Editing a minibinder against a PilZ domain-containing protein

The starting design is a helical minibinder of 71 residues that rests its first and third helices against the strands and loops of its target, a PilZ domain-containing protein from Planctomycetota.

Target sequence: MTTHDETVHGTGFISSTLSISGGSPLDGSATLFQLDGERFGEMHSLVELAISDQALEGRTAAPLSAGAAVSLGFEAPGTPARHGEVVKCDPCGEGWRIGIRLADAA

Starting design: SNPEERKEIWKYYNIMLDILEYFEEKGDEDMTKVARIILKKMEENSSVESYPKYLKILGDAYREIRKKKNQ

Here is the predicted structure of the unmutated complex.
Amino acid sequence: MTTHDETVHGTGFISSTLSISGGSPLDGSATLFQLDGERFGEMHSLVELAISDQALEGRTAAPLSAGAAVSLGFEAPGTPARHGEVVKCDPCGEGWRIGIRLADAA
Amino acid sequence: SNPEERKEIWKYYNIMLDILEYFEEKGDEDMTKVARIILKKMEENSSVESYPKYLKILGDAYREIRKKKNQ
Repeated sequence: MTTHDETVHGTGFISSTLSISGGSPLDGSATLFQLDGERFGEMHSLVELAISDQALEGRTAAPLSAGAAVSLGFEAPGTPARHGEVVKCDPCGEGWRIGIRLADAA
Repeated sequence: SNPEERKEIWKYYNIMLDILEYFEEKGDEDMTKVARIILKKMEENSSVESYPKYLKILGDAYREIRKKKNQ
């Protein structure tokens, strides 16, 4: 009986602002590079990744600002970096759950 | 180099390619030139410890160019 985990979120990857319902887990970590503002060049590690066509969610140790433009690098060489915008940053355990709207791949 | 080092190299290199495209699309000639120079240096240097340093250099250049534009 897994009622505790189901009660907390109800269904795995559901987000209140950006729907990533049906997103797929992505193995490994990603590196987030901030592209604008006074924090340009800051890098953050994201883990516990879930990805869909238009969104990425992950966990990081530090909060990010909604609206921040970012570049995301992935561990697999066949996975190009993706451009995105932070749209959600919610407390989650000892860190933050980050939602990113992905730009279309070129 | 070992497998973990290569994962880090690909990750940072791919970010730099994306950053180059980002500045090219914005028409930022100064940052486009800087990004191209850094990409060339990364291609010439396979040490993973150098790659975060190159992204730091990009950040420093961005702040200097931005400061100059705000004068």

All structures and binding effects described here are inferred by computation, and none has been measured.

On helix 1, the binder's K11, I15 and I19 lie across target strand residues T31, F33 and G73, while its D18 hydrogen-bonds to target S71 and H83. On helix 3, the binder's L55 touches target F33 and M43, and its L58, Y62 and R63 gather around F40 in a target loop. Each trial edits the best design so far, called the parent.

The first trial, K7→R/L55→M, is predicted to be neutral. Arginine keeps lysine's positive charge and its contact with target E75, and methionine covers target F33 and M43 as leucine did. Both edits preserve the chemistry, and the parent stays.

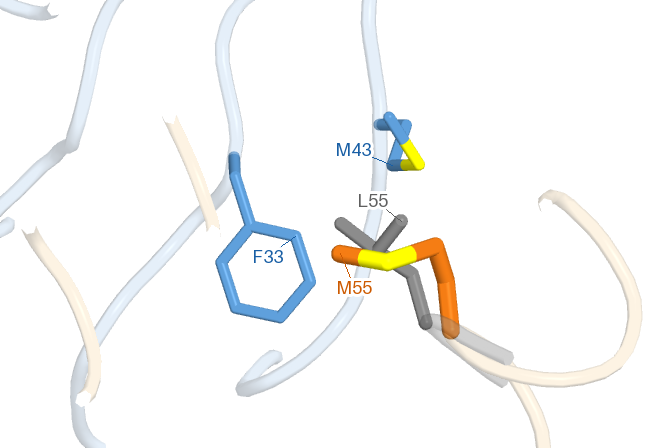
L55→M beside target F33 and M43, with the old side chain gray, the new one orange and target residues blue. Dashes in these pictures mark polar contacts in a single prediction; the text goes by what most predictions agree on, which may be fewer bonds.

With K11→D/F23→L, predicted affinity is far lower. Leucine still meets target F40, but the short aspartate loses lysine's hydrogen bond and packing with target T31. It also puts a negative charge near target E75, a plausible penalty, although the two edits cannot be separated.

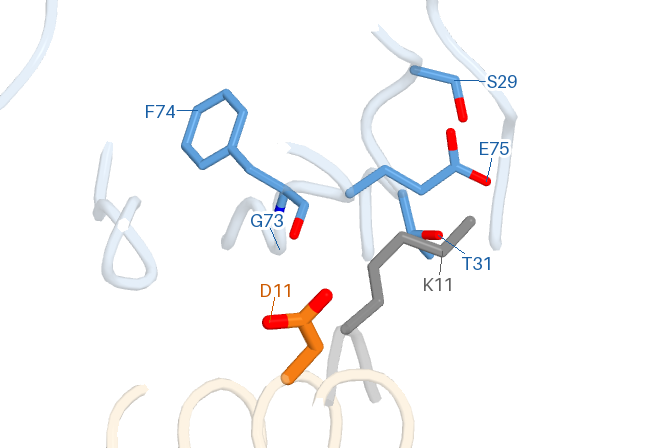
K11→D near target T31, G73, F74 and E75.

K11→M/R66→K leaves computed binding about level. Methionine lies along target T31, G73 and F74 without lysine's hydrogen bond, and K66 gives up arginine's bond to the target G37 backbone. Neither bond appears essential, so length may matter more than charge at position 11.

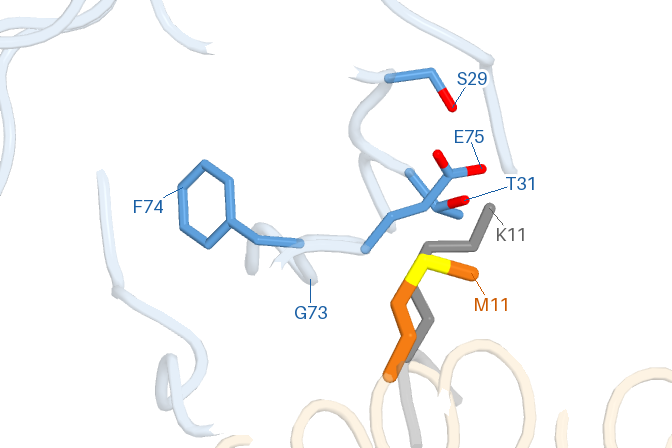
K11→M near target T31, G73 and F74.

P52→Y/R66→N is also predicted to be neutral. On helix 3, tyrosine settles against target M43, which proline only grazed, while asparagine makes no lasting target contact. An added contact need not bring a net gain.

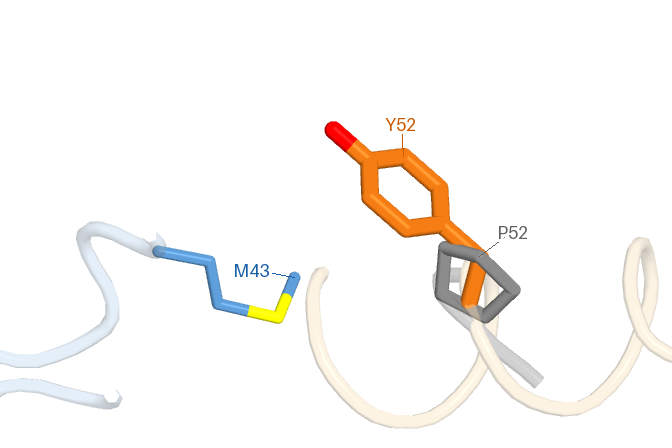
P52→Y beside target M43.

Y12→R/L58→A is inferior by the score. Arginine abandons tyrosine's contact with target M43, and alanine hardly reaches target F40. Both edits strip cover from hydrophobic target side chains, so either could be responsible.

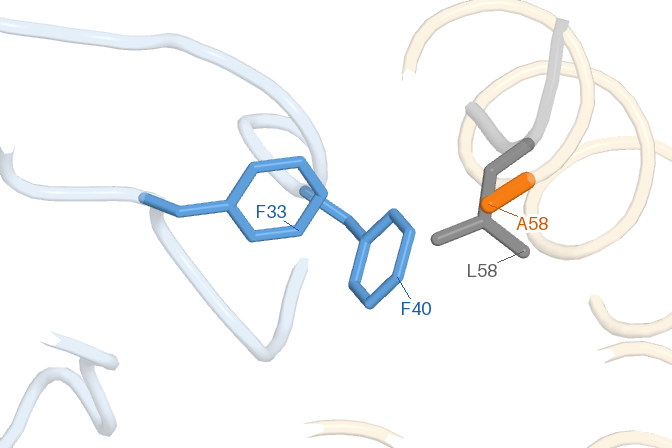
L58→A near target F33 and F40.

After N14→K/D18→S, computed binding goes down sharply. Position 14 stays at the fringe of the interface. Serine keeps a hydrogen bond to target S71 and finds the R82 backbone, but loses aspartate's bond to H83 and its packing on A81 and H83. A short, neutral side chain probably serves this polar site poorly.

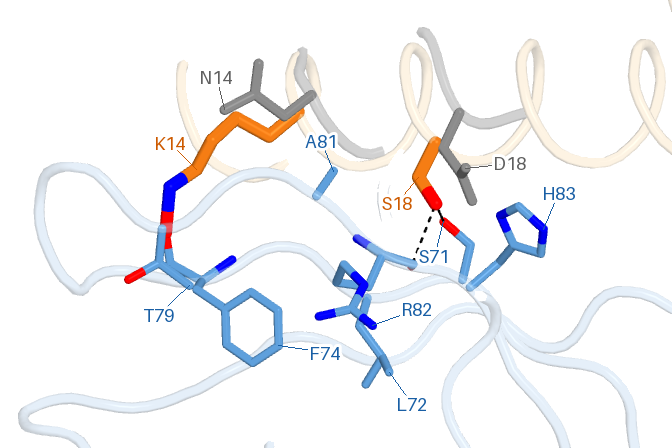
D18→S and N14→K near target S71, A81, R82 and H83.

For I19→A/F23→W, predicted affinity is essentially unchanged. Alanine lets go of target F33, while tryptophan spans target L35 as well as F40. The larger ring may compensate for its shrunken neighbour one helical turn away.

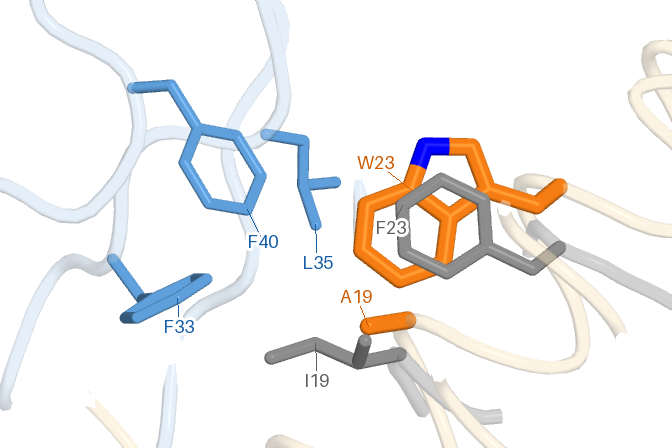
F23→W and I19→A near target F33, L35 and F40.

The D18→Q/Y62→N variant is predicted to bind more weakly. Glutamine retains a hydrogen bond to target H83 but not to S71, and asparagine meets target F40 without tyrosine's aromatic ring. The binder's I15 also slips off target F33, perhaps because the longer side chain at 18 shifts the helix.

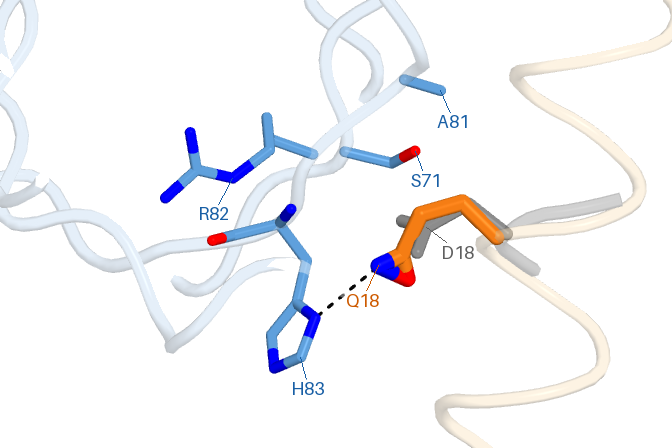
D18→Q near target S71, A81, R82 and H83.

E21→P/L58→Q is predicted to be deleterious. Glutamate scarcely touched the target, but proline in helix 1 removes a backbone hydrogen-bond donor and may distort the fold. Glutamine reaches target F33 and F40, placing a polar amide where leucine's hydrocarbon likely suits the rings better.

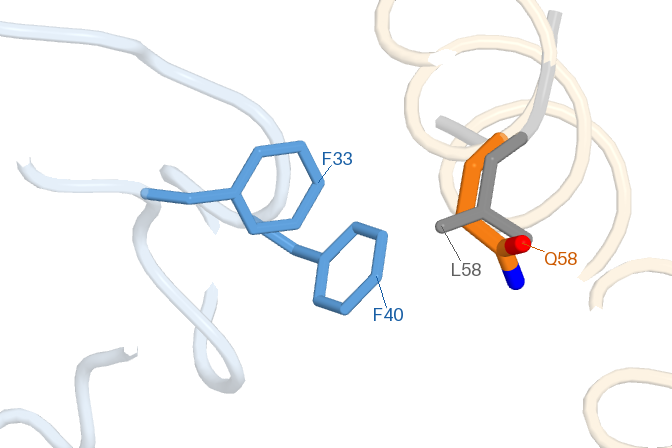
L58→Q beside target F33 and F40.

I15→Y/D18→N is far inferior by the score, and its placement on the target is too uncertain to read contacts from. In the parent, isoleucine fits against target T31, F33 and G73. Tyrosine may be too bulky there, and asparagine removes the charge from the residue that bonded to target S71 and H83.

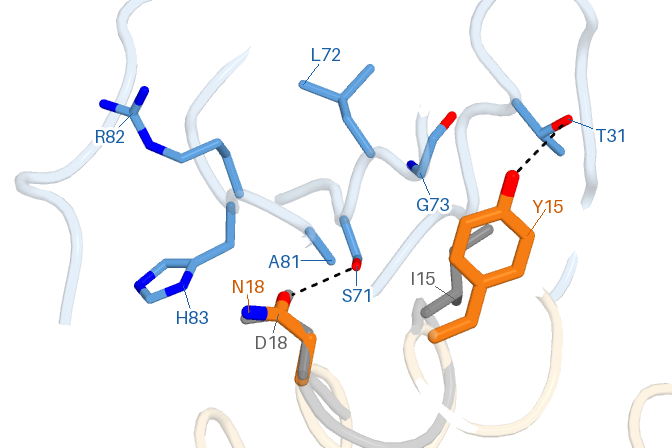
I15→Y and D18→N near target T31, S71, G73 and H83.

With N14→I/I15→H, predicted affinity is much lower. I14 gains packing on target A81, and H15 hydrogen-bonds to target S71 and the G73 backbone, though it leaves T31. These new contacts do not explain the drop; burying a polar ring at a site suited to isoleucine may cost more than the bonds repay.

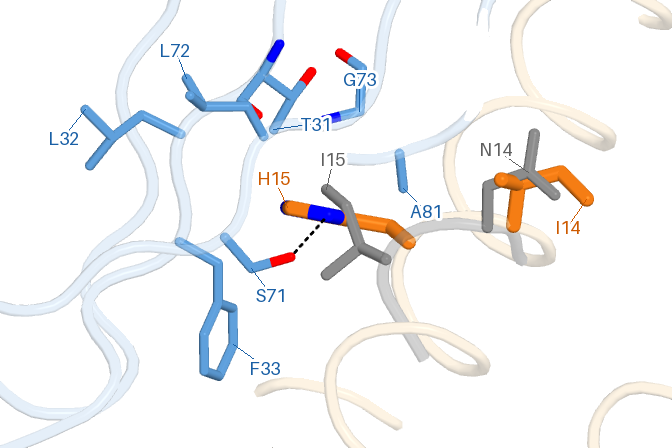
I15→H and N14→I near target F33, S71, G73 and A81.

L58→I/Y62→W is predicted to make little difference. Isoleucine shifts the contact at 58 from target F40 to F33, while tryptophan keeps a ring against F40. This patch appears to accept different hydrophobic shapes. The starting design is still the parent.

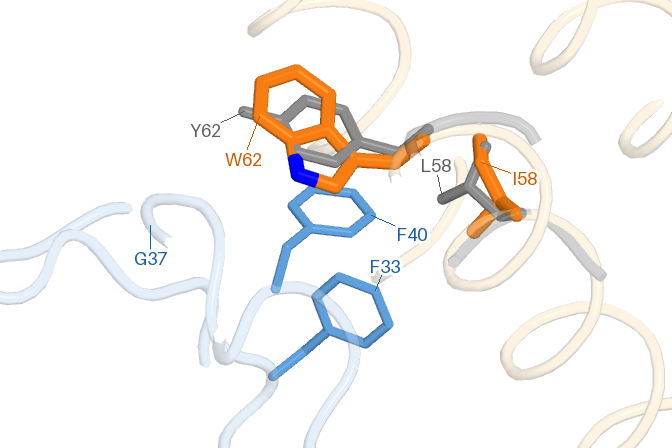
Y62→W and L58→I near target F33, G37 and F40.

Y12→L/L55→F is predicted to bind more tightly, and it becomes the parent. Leucine largely withdraws from target M43, while phenylalanine packs on M43 and F33, plausibly filling that hydrophobic patch better than L55 did. Elsewhere, the binder's D18 adds contacts with target R82 and the H83 backbone, and its I19 reaches target L35. The gain belongs to the pair, since neither edit is tested alone.

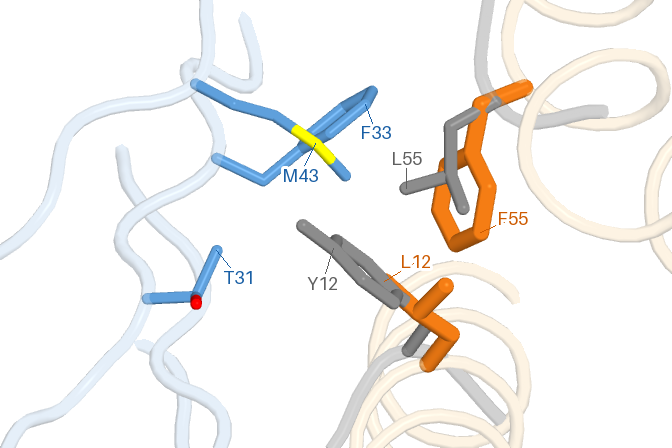
L55→F and Y12→L near target T31, F33 and M43.

With N14→Q/R63→F, computed binding goes up, and both edits are carried forward. Glutamine loses the hydrogen bond that N14 makes to the target T79 backbone in this parent. R63, which by now only brushes target F40, gives way to a ring that packs on F40 and E38. Better cover of this loop is the likelier source of the gain, though that is an inference.

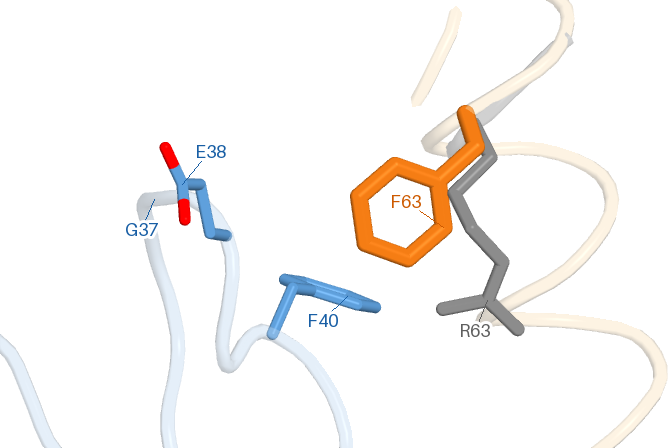
R63→F near target G37, E38 and F40.

D18→Y/G59→W is predicted to be strongly deleterious. Tryptophan adds packing and a backbone hydrogen bond at target F40, which glycine hardly touched. Tyrosine, however, trades aspartate's bonds to target S71 and H83 for one to the A81 backbone, and the binder's Y22 and E25 lose H83 too. Disruption around that histidine is a likely cause, although tryptophan could also crowd the interface.

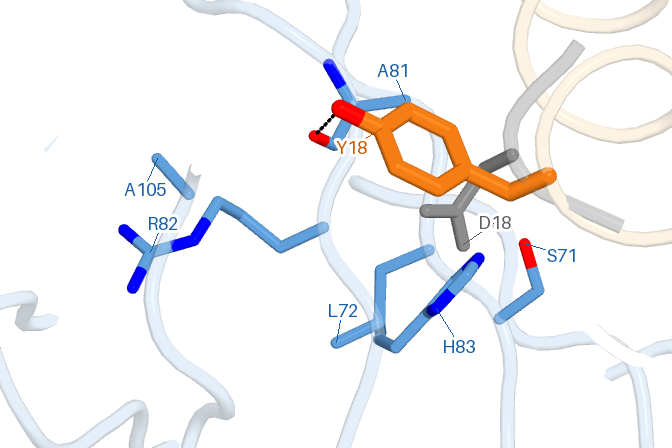
D18→Y near target S71, A81, R82 and H83.

I15→L/E25→N is about even with the parent by the score, and is not kept. Leucine holds isoleucine's contacts and extends to target S71 and L72. Asparagine drops the hydrogen bond to target H83, and the binder's E8 comes close to the like-charged target E75. Small gains and losses may cancel, but an aliphatic replacement at 15 appears acceptable.

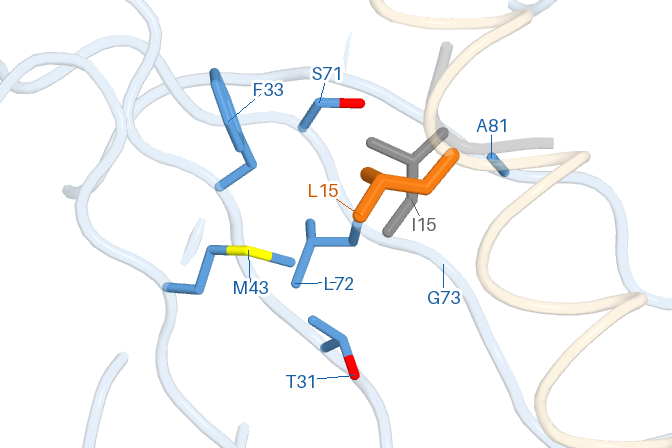
I15→L near target T31, F33, S71, L72 and G73.

For E21→D/F23→R, predicted affinity barely moves, so the parent stands. The shorter aspartate mostly loses touch with target H83. Arginine exchanges packing on target F40 for a salt bridge to D36 and a hydrogen bond to the L35 backbone, suggesting that this loop offers polar alternatives to aromatic contact.

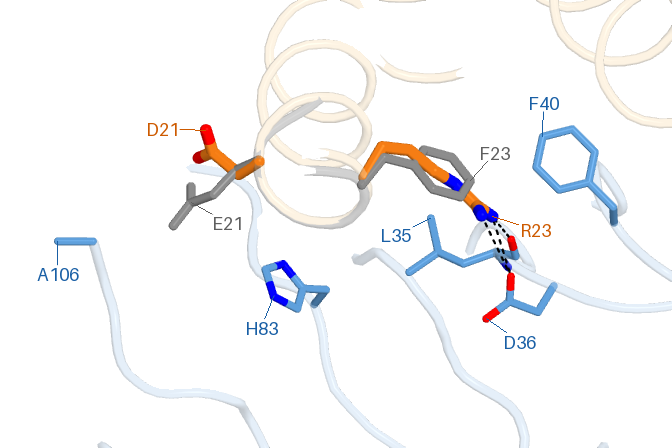
F23→R and E21→D near target L35, D36, F40 and H83.

The best design overall carries Y12→L/N14→Q/L55→F/R63→F. It is far superior to the start by the score, and its interface is predicted with confidence.

Final design: SNPEERKEIWKLYQIMLDILEYFEEKGDEDMTKVARIILKKMEENSSVESYPKYFKILGDAYFEIRKKKNQ

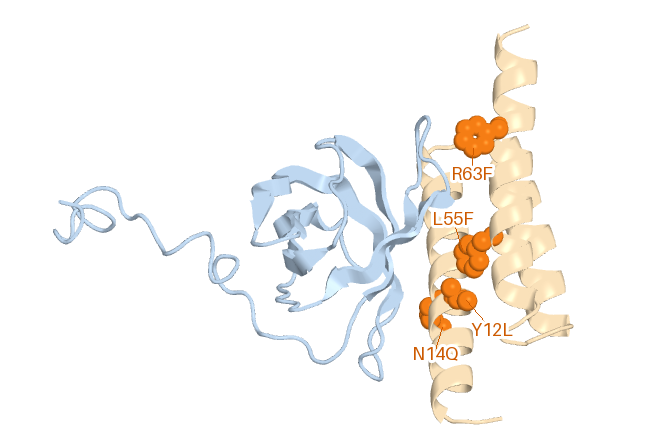
The whole final complex, with the target pale blue, the binder pale orange and side chains that differ from the start as orange spheres.

The predictions favor a binder that pairs a polar anchor with broad hydrophobic cover. On helix 1, they favor aspartate at 18, bonded to target S71 and H83: every variant replacing it is predicted to bind more weakly, though each carries a second edit. Position 15 suits isoleucine or leucine against target T31, F33 and G73, and position 11 suits a long side chain such as lysine or methionine.

On helix 3, they favor phenylalanine at 55 over target F33 and M43, together with leucine at 12 on helix 1. Around target F40, they favor an aliphatic residue at 58 and aromatic rings at 62 and 63. Binder positions 7, 23, 52 and 66 appear more forgiving. The changes to avoid, each judged from paired edits, are aspartate at 11, tyrosine or histidine at 15, a small or polar residue at 58, and proline in the middle of helix 1.